# A nanobody against a Cheoctovirus tail terminator

The target is the tail terminator of an unclassified Cheoctovirus, or possibly one domain of it.

Target sequence: MSGDPLPHRVVRRVDGRDVPEEGSDSAVVSVHTFAASDEAAENEAELTHQRMLELVVNPLVEIPLGGGVVARIDYARVMMKPVLVEYDDDGHLVRHVGRYEIGVQYI

Starting nanobody, numbered sequentially along the chain like the target: QVQLQESGGGLVQAGGSLRLSCAASGNLSRFNTAGWYRQAPGKEREFVAGILDGITGAADSVKGRFTISRDNAKNTVYLQMNSLKPEDTAVYYCAASDARTRSPYWGQGTQVTVSS

This is the structural model for those sequences.
């Protein structure tokens, strides 16, 4: 939203499929970071990328899915490291986008 | 049954280096995620560094100084620790997950002590 505090992040699932016969699921997520300047946007994007790497490589991560179902990350791929996309029309908002594939196994 | 065994800990002066190893034995056919945690006296266990296939990540406090790597042929994960500081003093634990198990595996820990 245009009134949101900066910097901020938006995470959206943009693809993925369930594989019920294998007891697994995967998602492709885009992580958007926004800031008011080039330097702030680059710093925020790098911080966000490092947080994503920490998440996917952490063997203790368990993802509750509701209904008592828990999943563990068993696959990850950096599809696109955060890159600068075009500024908005008036140049007041600088956006970077990273994209990650994250696979899980139900446990 | 899978067993994780840490080695390489010890006493070192500030500015020195150590290399920790974590060897998996037993029926582990494949690491999924593997990593290192540490716990200093009176503090909670914290993530240090991890590796999943070719992706690595490290906590901010050790980034640039510690490097994680793995040798799939030896079923072993390494933590190269450079430019050690007294604040790095802790018991270092290896942890790993397998997509087919319901819980992570832990090693027993190895003491790292950095003197000033």
């Amino acid at each position: 939203m245009s009134g949101d505090p900066l910097p901020h992040r938006v995470v959206r699932r943009v693809d993925g499929r369930d594989v019920p016969e294998e007891g697994s699921d995967s998602a492709v997520v885009s992580v958007h970071t926004f800031a008011a300047s080039d330097e702030a946007a680059e710093n925020e994007a790098e911080l966000t990328h490092q947080r994503m790497l920490e998440l996917v490589v952490n063997p203790l991560v368990e993802i509750p899915l509701g209904g008592g179902v828990v999943a563990r990350i068993d696959y990850a791929r950096v599809m696109m490291k955060p890159v600068l996309v075009e500024y908005d029309d008036d140049g007041h908002l600088v956006r970077h986008v990273g994209r990650y594939e994250i696979g899980v196994q139900y446990i | 049954q899978v067993q994780l065994q840490e080695s390489g800990g010890g006493l070192v002066q500030a500015g020195g280096s150590l290399r920790l190893s974590c060897a998996a034995s037993g029926n582990l056919s494949r690491f999924n995620t593997a990593g290192w945690y540490r716990q200093a006296p009176g503090k909670e266990r914290e993530f240090v560094a991890g590796i999943l296939d070719g992706i690595t990540g490290a906590a901010d406090s050790v980034k640039g100084r510690f490097t994680i790597s793995r040798d799939n042929a030896k079923n072993t994960v390494y933590l190269q620790m450079n430019s050690l500081k007294p604040e790095d003093t802790a018991v270092y634990y290896c942890a790993a997950s397998d997509a087919r198990t319901r819980s992570p595996y832990w090693g027993q820990g190895t003491q790292v002590t950095v003197s000033s």

None of these binders has been made or tested, and every structure and binding outcome is a computed prediction.

## CDR2 and CDR3 at the target's helix and strands

In the first round, Gly57Ala and Arg102Met together seem, by prediction, to enhance affinity. In CDR2, Gly57 only grazes target Val57, whereas alanine's methyl group rests on Leu53 and Glu54 of the target helix. In CDR3, Arg102 offers a backbone hydrogen bond to target Arg72, while methionine lies against target Arg72, Asp74 and Gln105. A flexible, uncharged chain plausibly suits their stems and avoids placing positive charge beside Arg72.

Elsewhere, binder Ile55 gains contact with target Val56, Pro104 meets target Arg72 and the Ala58 backbone bonds to target Gln50, although Phe47 leaves target Asn58. The credit cannot be divided between the edits, and both enter the incumbent, the best design so far.

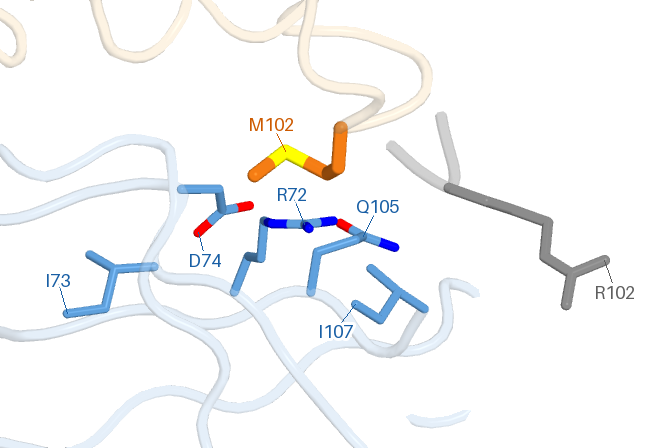
Arg102Met near target Arg72, Asp74 and Gln105, with the old binder laid onto the new pose, the old side chain gray, the new one orange and target residues blue. Each close-up shows one of several predicted models, with close polar atoms joined by dashes; the text counts only contacts that most of the models share.

Upon Leu52Val, the complex is predicted to form far less readily. This CDR2 leucine spans Val57 of the target helix and Asp74 and Tyr75 of a target strand. Valine is shorter and branches close to the backbone, so it may fail to bridge them. The variant yields no reliable bound structure, and leucine stays.

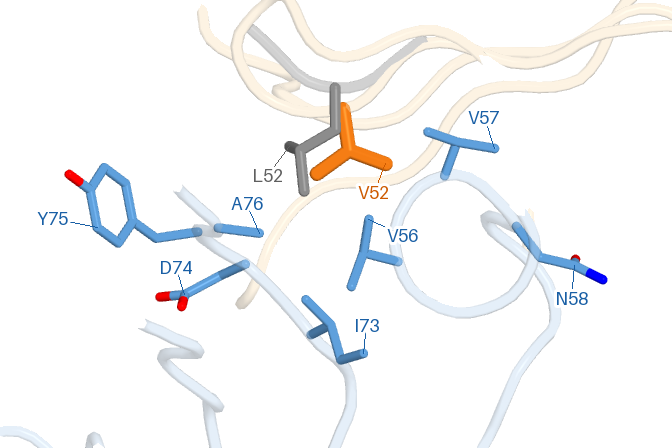
Leu52Val overlaid on the earlier pose, near target Val57, Asp74 and Tyr75.

The binder is next changed by Leu52Arg, and a severe impairment of binding is predicted. Arginine has ample reach, but its bulky charged tip may not fit where leucine sits, given the present neighbours. No dependable pose is available to check this, and the edit is dropped.

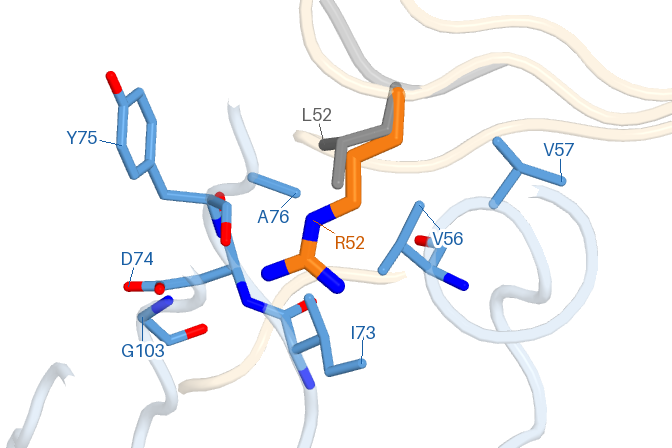
Leu52Arg overlaid on the earlier pose, near target Val56, Ile73 and Asp74.

The following edit is Ser97Leu, and the computed hold on the target becomes tighter. The small CDR3 serine scarcely reaches target Pro59, while leucine contacts both Pro59 and Arg72. It probably fills a gap between the proline ring and the arginine's hydrocarbon stem. Binder Asn32 also picks up a hydrogen bond to the backbone of target Asp74. Leu97 joins the incumbent.

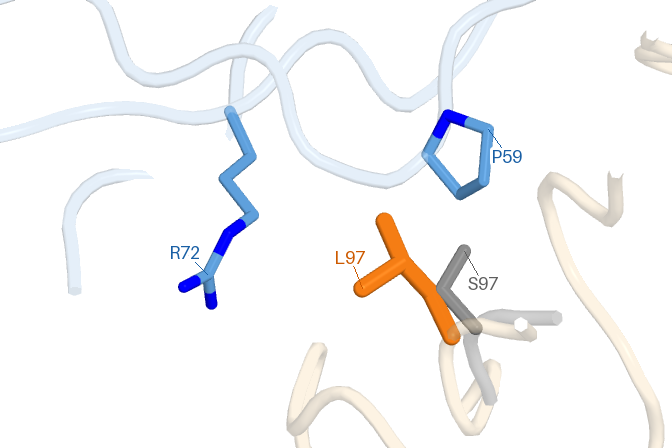
Ser97Leu beside target Pro59 and Arg72.

## CDR1 and the surface around target Pro59

In this binder, combining Thr33Val, Gly35Ser, Ala57Ser and Leu97Ile is expected to reduce binding sharply. In the incumbent's CDR1, Thr33 covers target Val57, Asn58 and Pro59, and Gly35 just brushes Pro59. The edits remove a hydroxyl at 33, add hydroxyls at 35 and at Ala57's helix contact, and reshape the side chain that meets target Pro59 and Arg72. Without a trustworthy model the cause is unresolved, and none is kept.

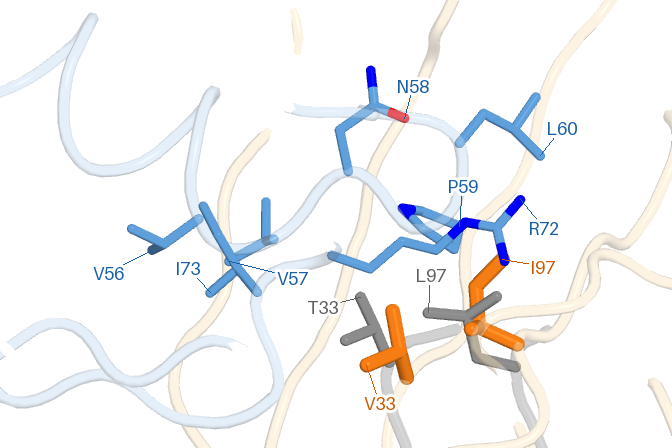
Thr33Val and Leu97Ile overlaid on the earlier pose, near target Val57, Pro59 and Arg72.

The Thr33Ala variant likely binds on a par with the incumbent, according to the prediction. Alanine retains target Pro59 but gives up Val57 and Asn58. Meanwhile, binder Asp53 in CDR2 settles against target Tyr75 and hydrogen-bonds to the backbone of target Ala76. These gains may offset the losses. The incumbent keeps threonine.

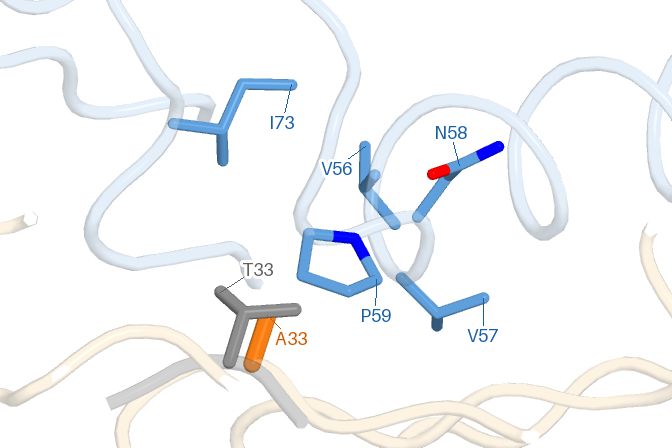
Thr33Ala near target Val57, Asn58 and Pro59.

Ala34Met seems to diminish the modelled affinity greatly. This CDR1 alanine makes only glancing contact with target Val57 and Pro59, which does little to explain so large an effect. No credible pose emerges, and the edit is set aside.

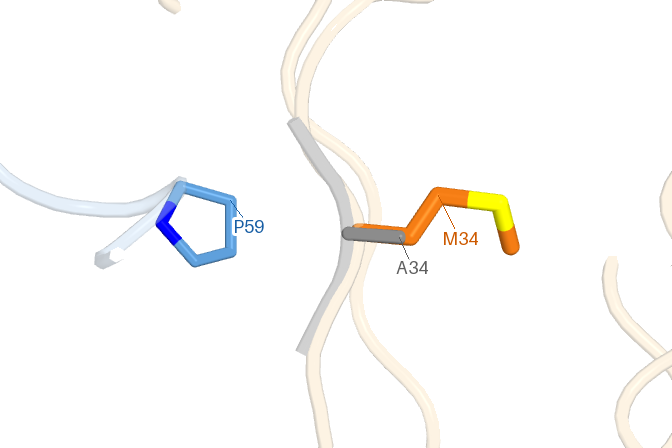
Ala34Met overlaid on the earlier pose, near target Pro59.

## CDR2 between target Val57 and Tyr75

Upon Ala34Met together with Leu52Arg, the complex is predicted to form much less readily. The pair enlarges a marginal CDR1 residue and replaces the leucine that bridges target Val57 and Tyr75. Neither edit compensates for the other, the bound arrangement remains uncertain, and the incumbent stands.

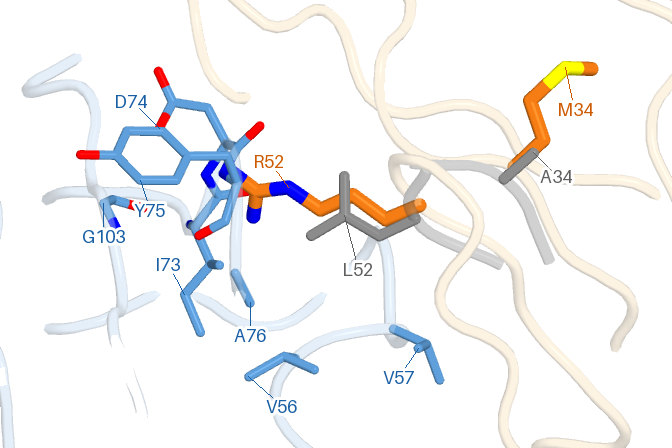
Leu52Arg and Ala34Met overlaid on the earlier pose, near target Val57, Asp74 and Tyr75.

The binder is then changed by Leu52Arg and Asp98Glu, with a large predicted impairment. Asp98 in CDR3 has no persistent contact with the target, and glutamate merely lengthens it at the same charge. The variant has no convincing pose and is discarded. Since arginine fares badly without Glu98 too, position 52 is the likelier cause.

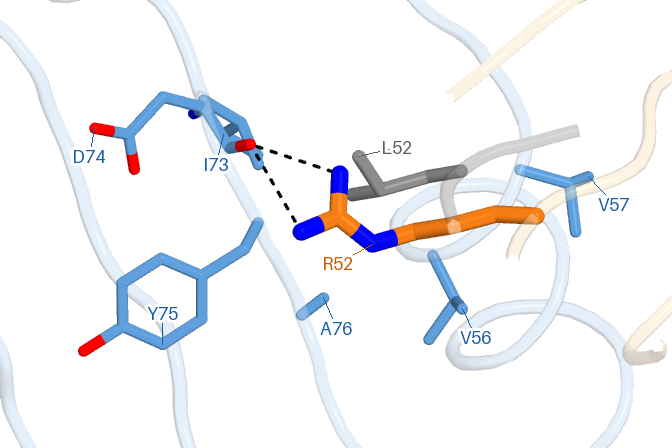
Leu52Arg near target Val56, Ile73, Asp74 and Tyr75.

The next round applies Leu52Arg alone, and the computed hold is far looser. Unlike the earlier single edit, this one is made with Leu97 present, yet it again gives no reliable structure. Better CDR3 packing apparently does not make up for replacing the CDR2 leucine, which stays.

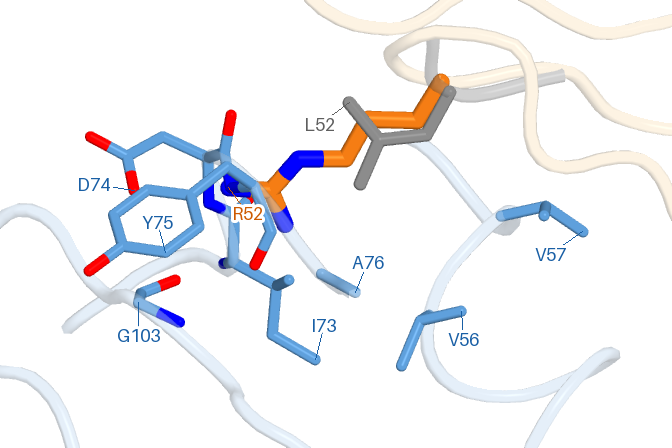
Leu52Arg overlaid on the earlier pose, near target Val57, Ile73 and Tyr75.

In this binder, Leu52Asn with Ala57Gly is expected to reduce binding greatly. Asparagine hydrogen-bonds to the backbone of target Val56 and still touches Val57, but loses leucine's contacts with Asp74 and Tyr75. Glycine gives up target Leu53 and Glu54. Binder Lys63 gains a salt bridge to target Glu54, while both it and the Ala58 backbone lose their bonds to target Gln50. The new polar contacts seem a poor exchange for packing on both helix and strand, and neither edit is retained.

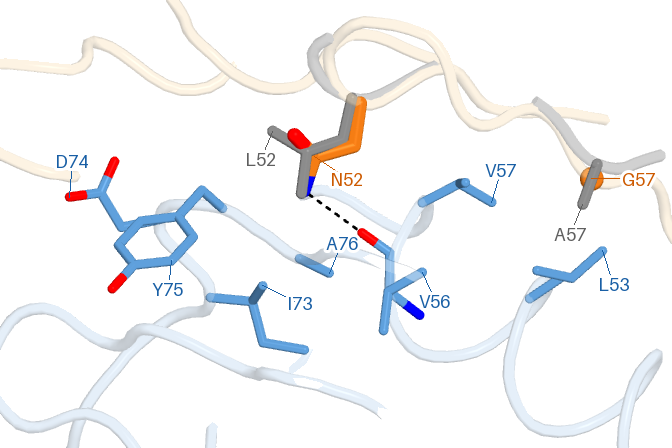
Leu52Asn and Ala57Gly near target Leu53, Val56, Val57 and Tyr75.

## The loops around target Arg72 and Asp74

A variant carrying Ile51Met and Pro104Tyr is predicted to bind far more loosely than the incumbent. Ile51 in CDR2 has only slight contact with target Val57, while Pro104 in CDR3 leans on target Arg72. Tyrosine removes proline's backbone restraint and adds a large ring, either of which might disturb the loop. With no dependable model, the edits cannot be told apart, and both are dropped.

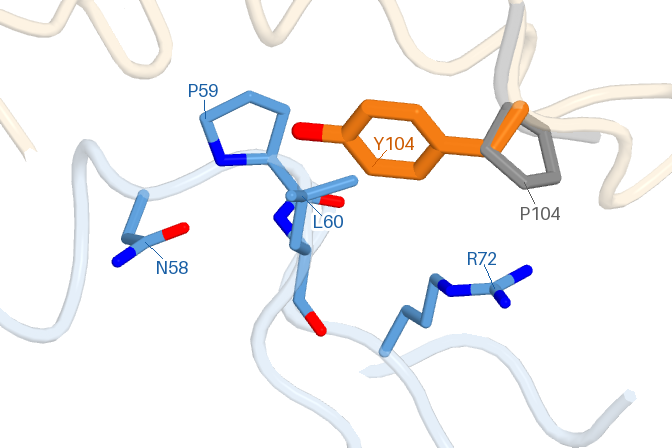
Pro104Tyr overlaid on the earlier pose, near target Leu60 and Arg72.

Asn32Lys with Gly50Ile seems to diminish the computed affinity severely. Asn32 in CDR1 lies against target Asp74 and bonds to its backbone. Lysine complements the aspartate's charge but may be too long to preserve that geometry, and isoleucine may crowd the spot where CDR2's Gly50 skims target Val57. No reliable pose distinguishes these possibilities, and the incumbent is unchanged.

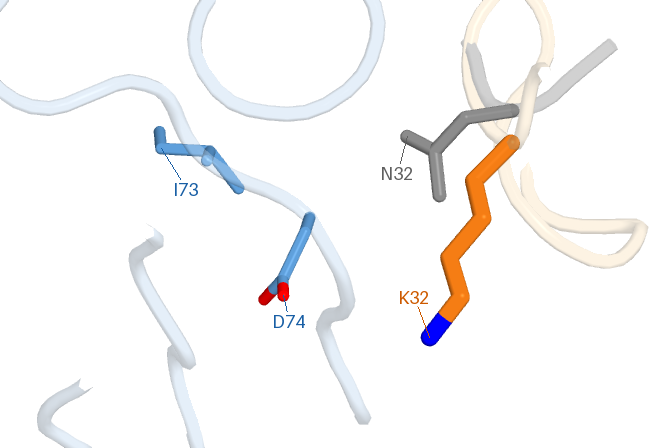
Asn32Lys overlaid on the earlier pose, near target Ile73 and Asp74.

Upon Thr33Ala, Ala34Met, Leu52Arg and Asp98Glu together, the complex is predicted to form more readily. Arg52 hydrogen-bonds to the backbones of target Val56, Ile73 and Asp74 and lies along Ile73 and Tyr75. Its guanidinium group is well suited to donating to backbone carbonyls, here linking helix and strand. Ala33 keeps only target Pro59, Met34 remains marginal and Glu98 makes no lasting contact.

Binder Asp53 engages target Tyr75 and Ala76, as it does with Thr33Ala alone, and Asn32 adds a bond to the target Asp74 side chain. The Ala58 bond to target Gln50 is lost. Every earlier Arg52 variant retains Thr33, which suggests that alanine makes room for arginine, although that pair is never tried by itself. All four edits enter the incumbent.

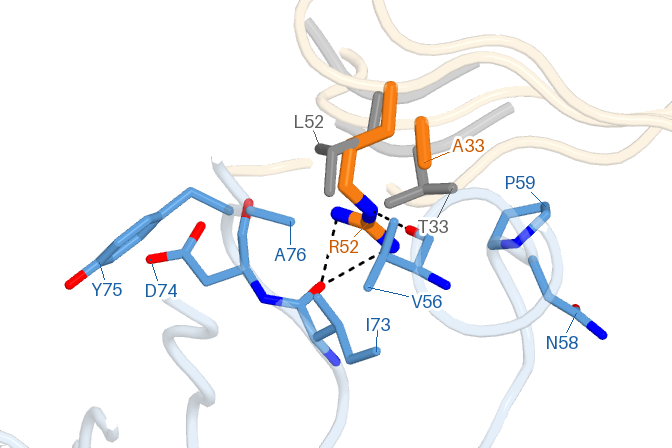
Leu52Arg and Thr33Ala near target Val56, Pro59, Ile73, Asp74 and Tyr75.

## The centre and edges of the binding face

The binder is changed by Gly50Val, Arg52Lys, Met102His and Pro104Asp, and a major impairment is predicted. Lysine keeps arginine's charge but lacks its broad array of hydrogen-bond donors, and valine adds bulk near target Val57. In CDR3, more polar residues replace Met102, which now also reaches target Ile107, and Pro104, which touches target Leu60 and Arg72. Any of these could contribute. The pose is unresolved, and none is carried forward.

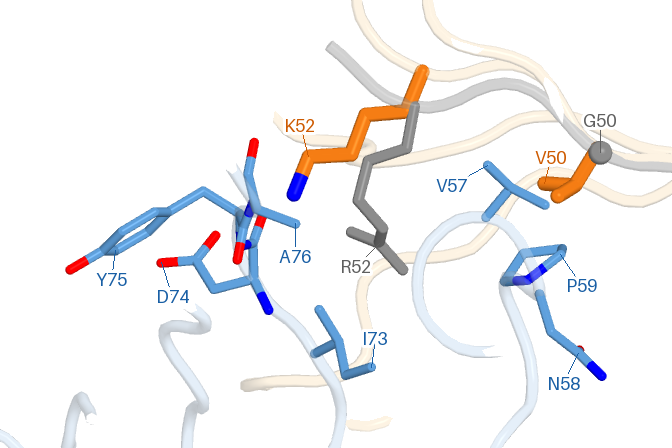
Arg52Lys and Gly50Val overlaid on the earlier pose, near target Val57, Ile73 and Asp74.

With Ala57Pro, the modelled hold becomes much looser. Ala57 now nestles against target Leu53, Glu54 and Val57. Proline is also small and nonpolar, but it removes a backbone NH and restricts the chain, possibly distorting this end of CDR2. No trustworthy complex results, so alanine stays.

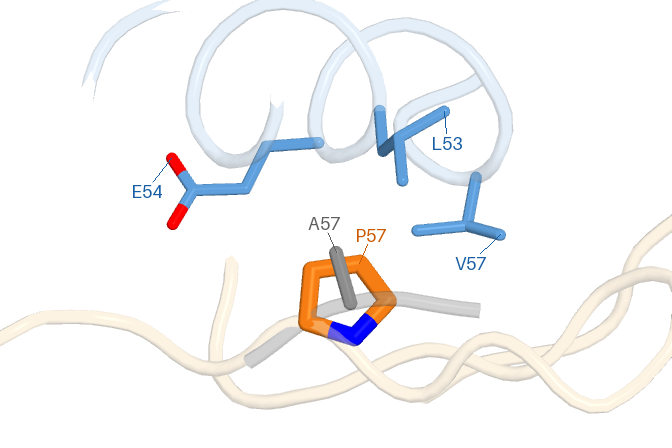
Ala57Pro near target Leu53, Glu54 and Val57.

In this binder, Ser103Tyr is not expected to alter binding appreciably. Neither side chain at this CDR3 position maintains contact with the target, so the added ring presumably finds nothing to bury. The incumbent retains serine.

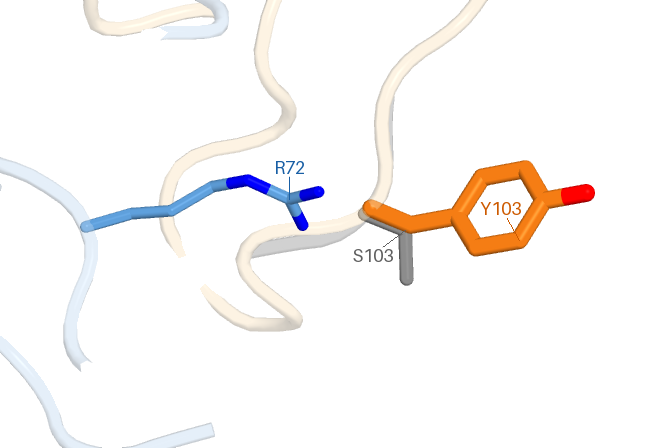
Ser103Tyr near target Arg72.

A variant with Gly35Glu and Arg52Thr is predicted to bind far more weakly than the incumbent. Threonine is probably too short to reproduce arginine's bonds to the target backbone, and glutamate brings bulk and charge close to target Pro59. Lacking a credible pose, the variant does not show which matters more, and it is not adopted.

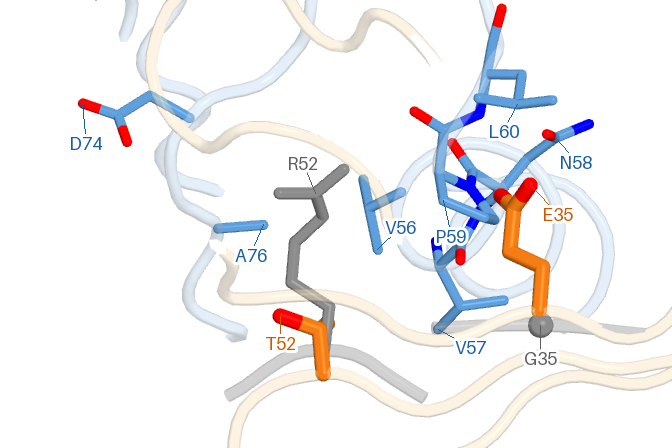
Arg52Thr and Gly35Glu overlaid on the earlier pose, near target Val56, Pro59 and Asp74.

## The interface as a whole

The best design carries Thr33Ala, Ala34Met, Leu52Arg, Gly57Ala, Ser97Leu, Asp98Glu and Arg102Met. It is predicted to bind far better than the starting nanobody, with moderate confidence in the modelled interface.

Final sequence: QVQLQESGGGLVQAGGSLRLSCAASGNLSRFNAMGWYRQAPGKEREFVAGIRDGITAAADSVKGRFTISRDNAKNTVYLQMNSLKPEDTAVYYCAALEARTMSPYWGQGTQVTVSS

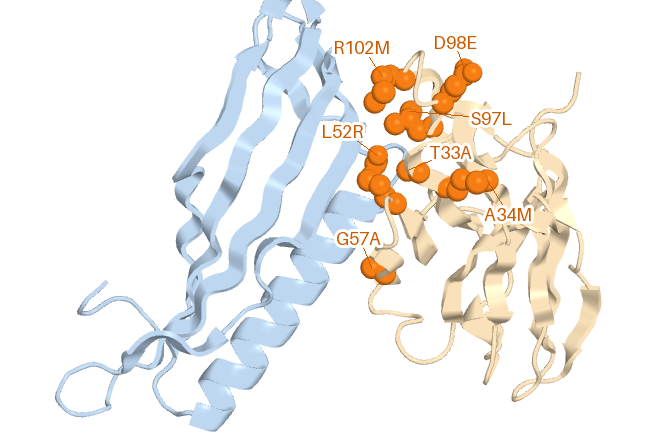
The whole final complex, with the target pale blue, the binder pale orange and side chains that differ from the start as orange spheres.

The predictions favor a binder that joins the target helix at Leu53–Val57 to the strand at Arg72–Ala76 while covering Pro59 and Leu60. Binder position 52 needs to span helix and strand. Leucine does so by packing, and arginine through bonds to the target backbone, though it is favored only in the company of Ala33, Met34 and Glu98. Asn32 and Asp53 add hydrogen bonds along the strand.

Around this centre, the predictions favor nonpolar side chains: Ile55 and a small Ala57 on the helix, Leu97 between target Pro59 and Arg72, and a flexible Met102 across target Arg72, Asp74, Gln105 and Ile107. Leu97 is the only one whose benefit is shown by a lone edit. Binder Tyr37, Phe47, Pro104 and Trp106 cover the target loop at Asn58–Leu60, and Asp60 pairs with target Arg51.

The changes to avoid are short side chains at binder position 52, arginine there without its supporting edits, and proline at 57. Enlarging Gly35 or Gly50 and replacing Asn32 or Pro104 also look unfavorable, although these appear only alongside other edits. A larger side chain at 103, which stays clear of the target, brings no predicted gain.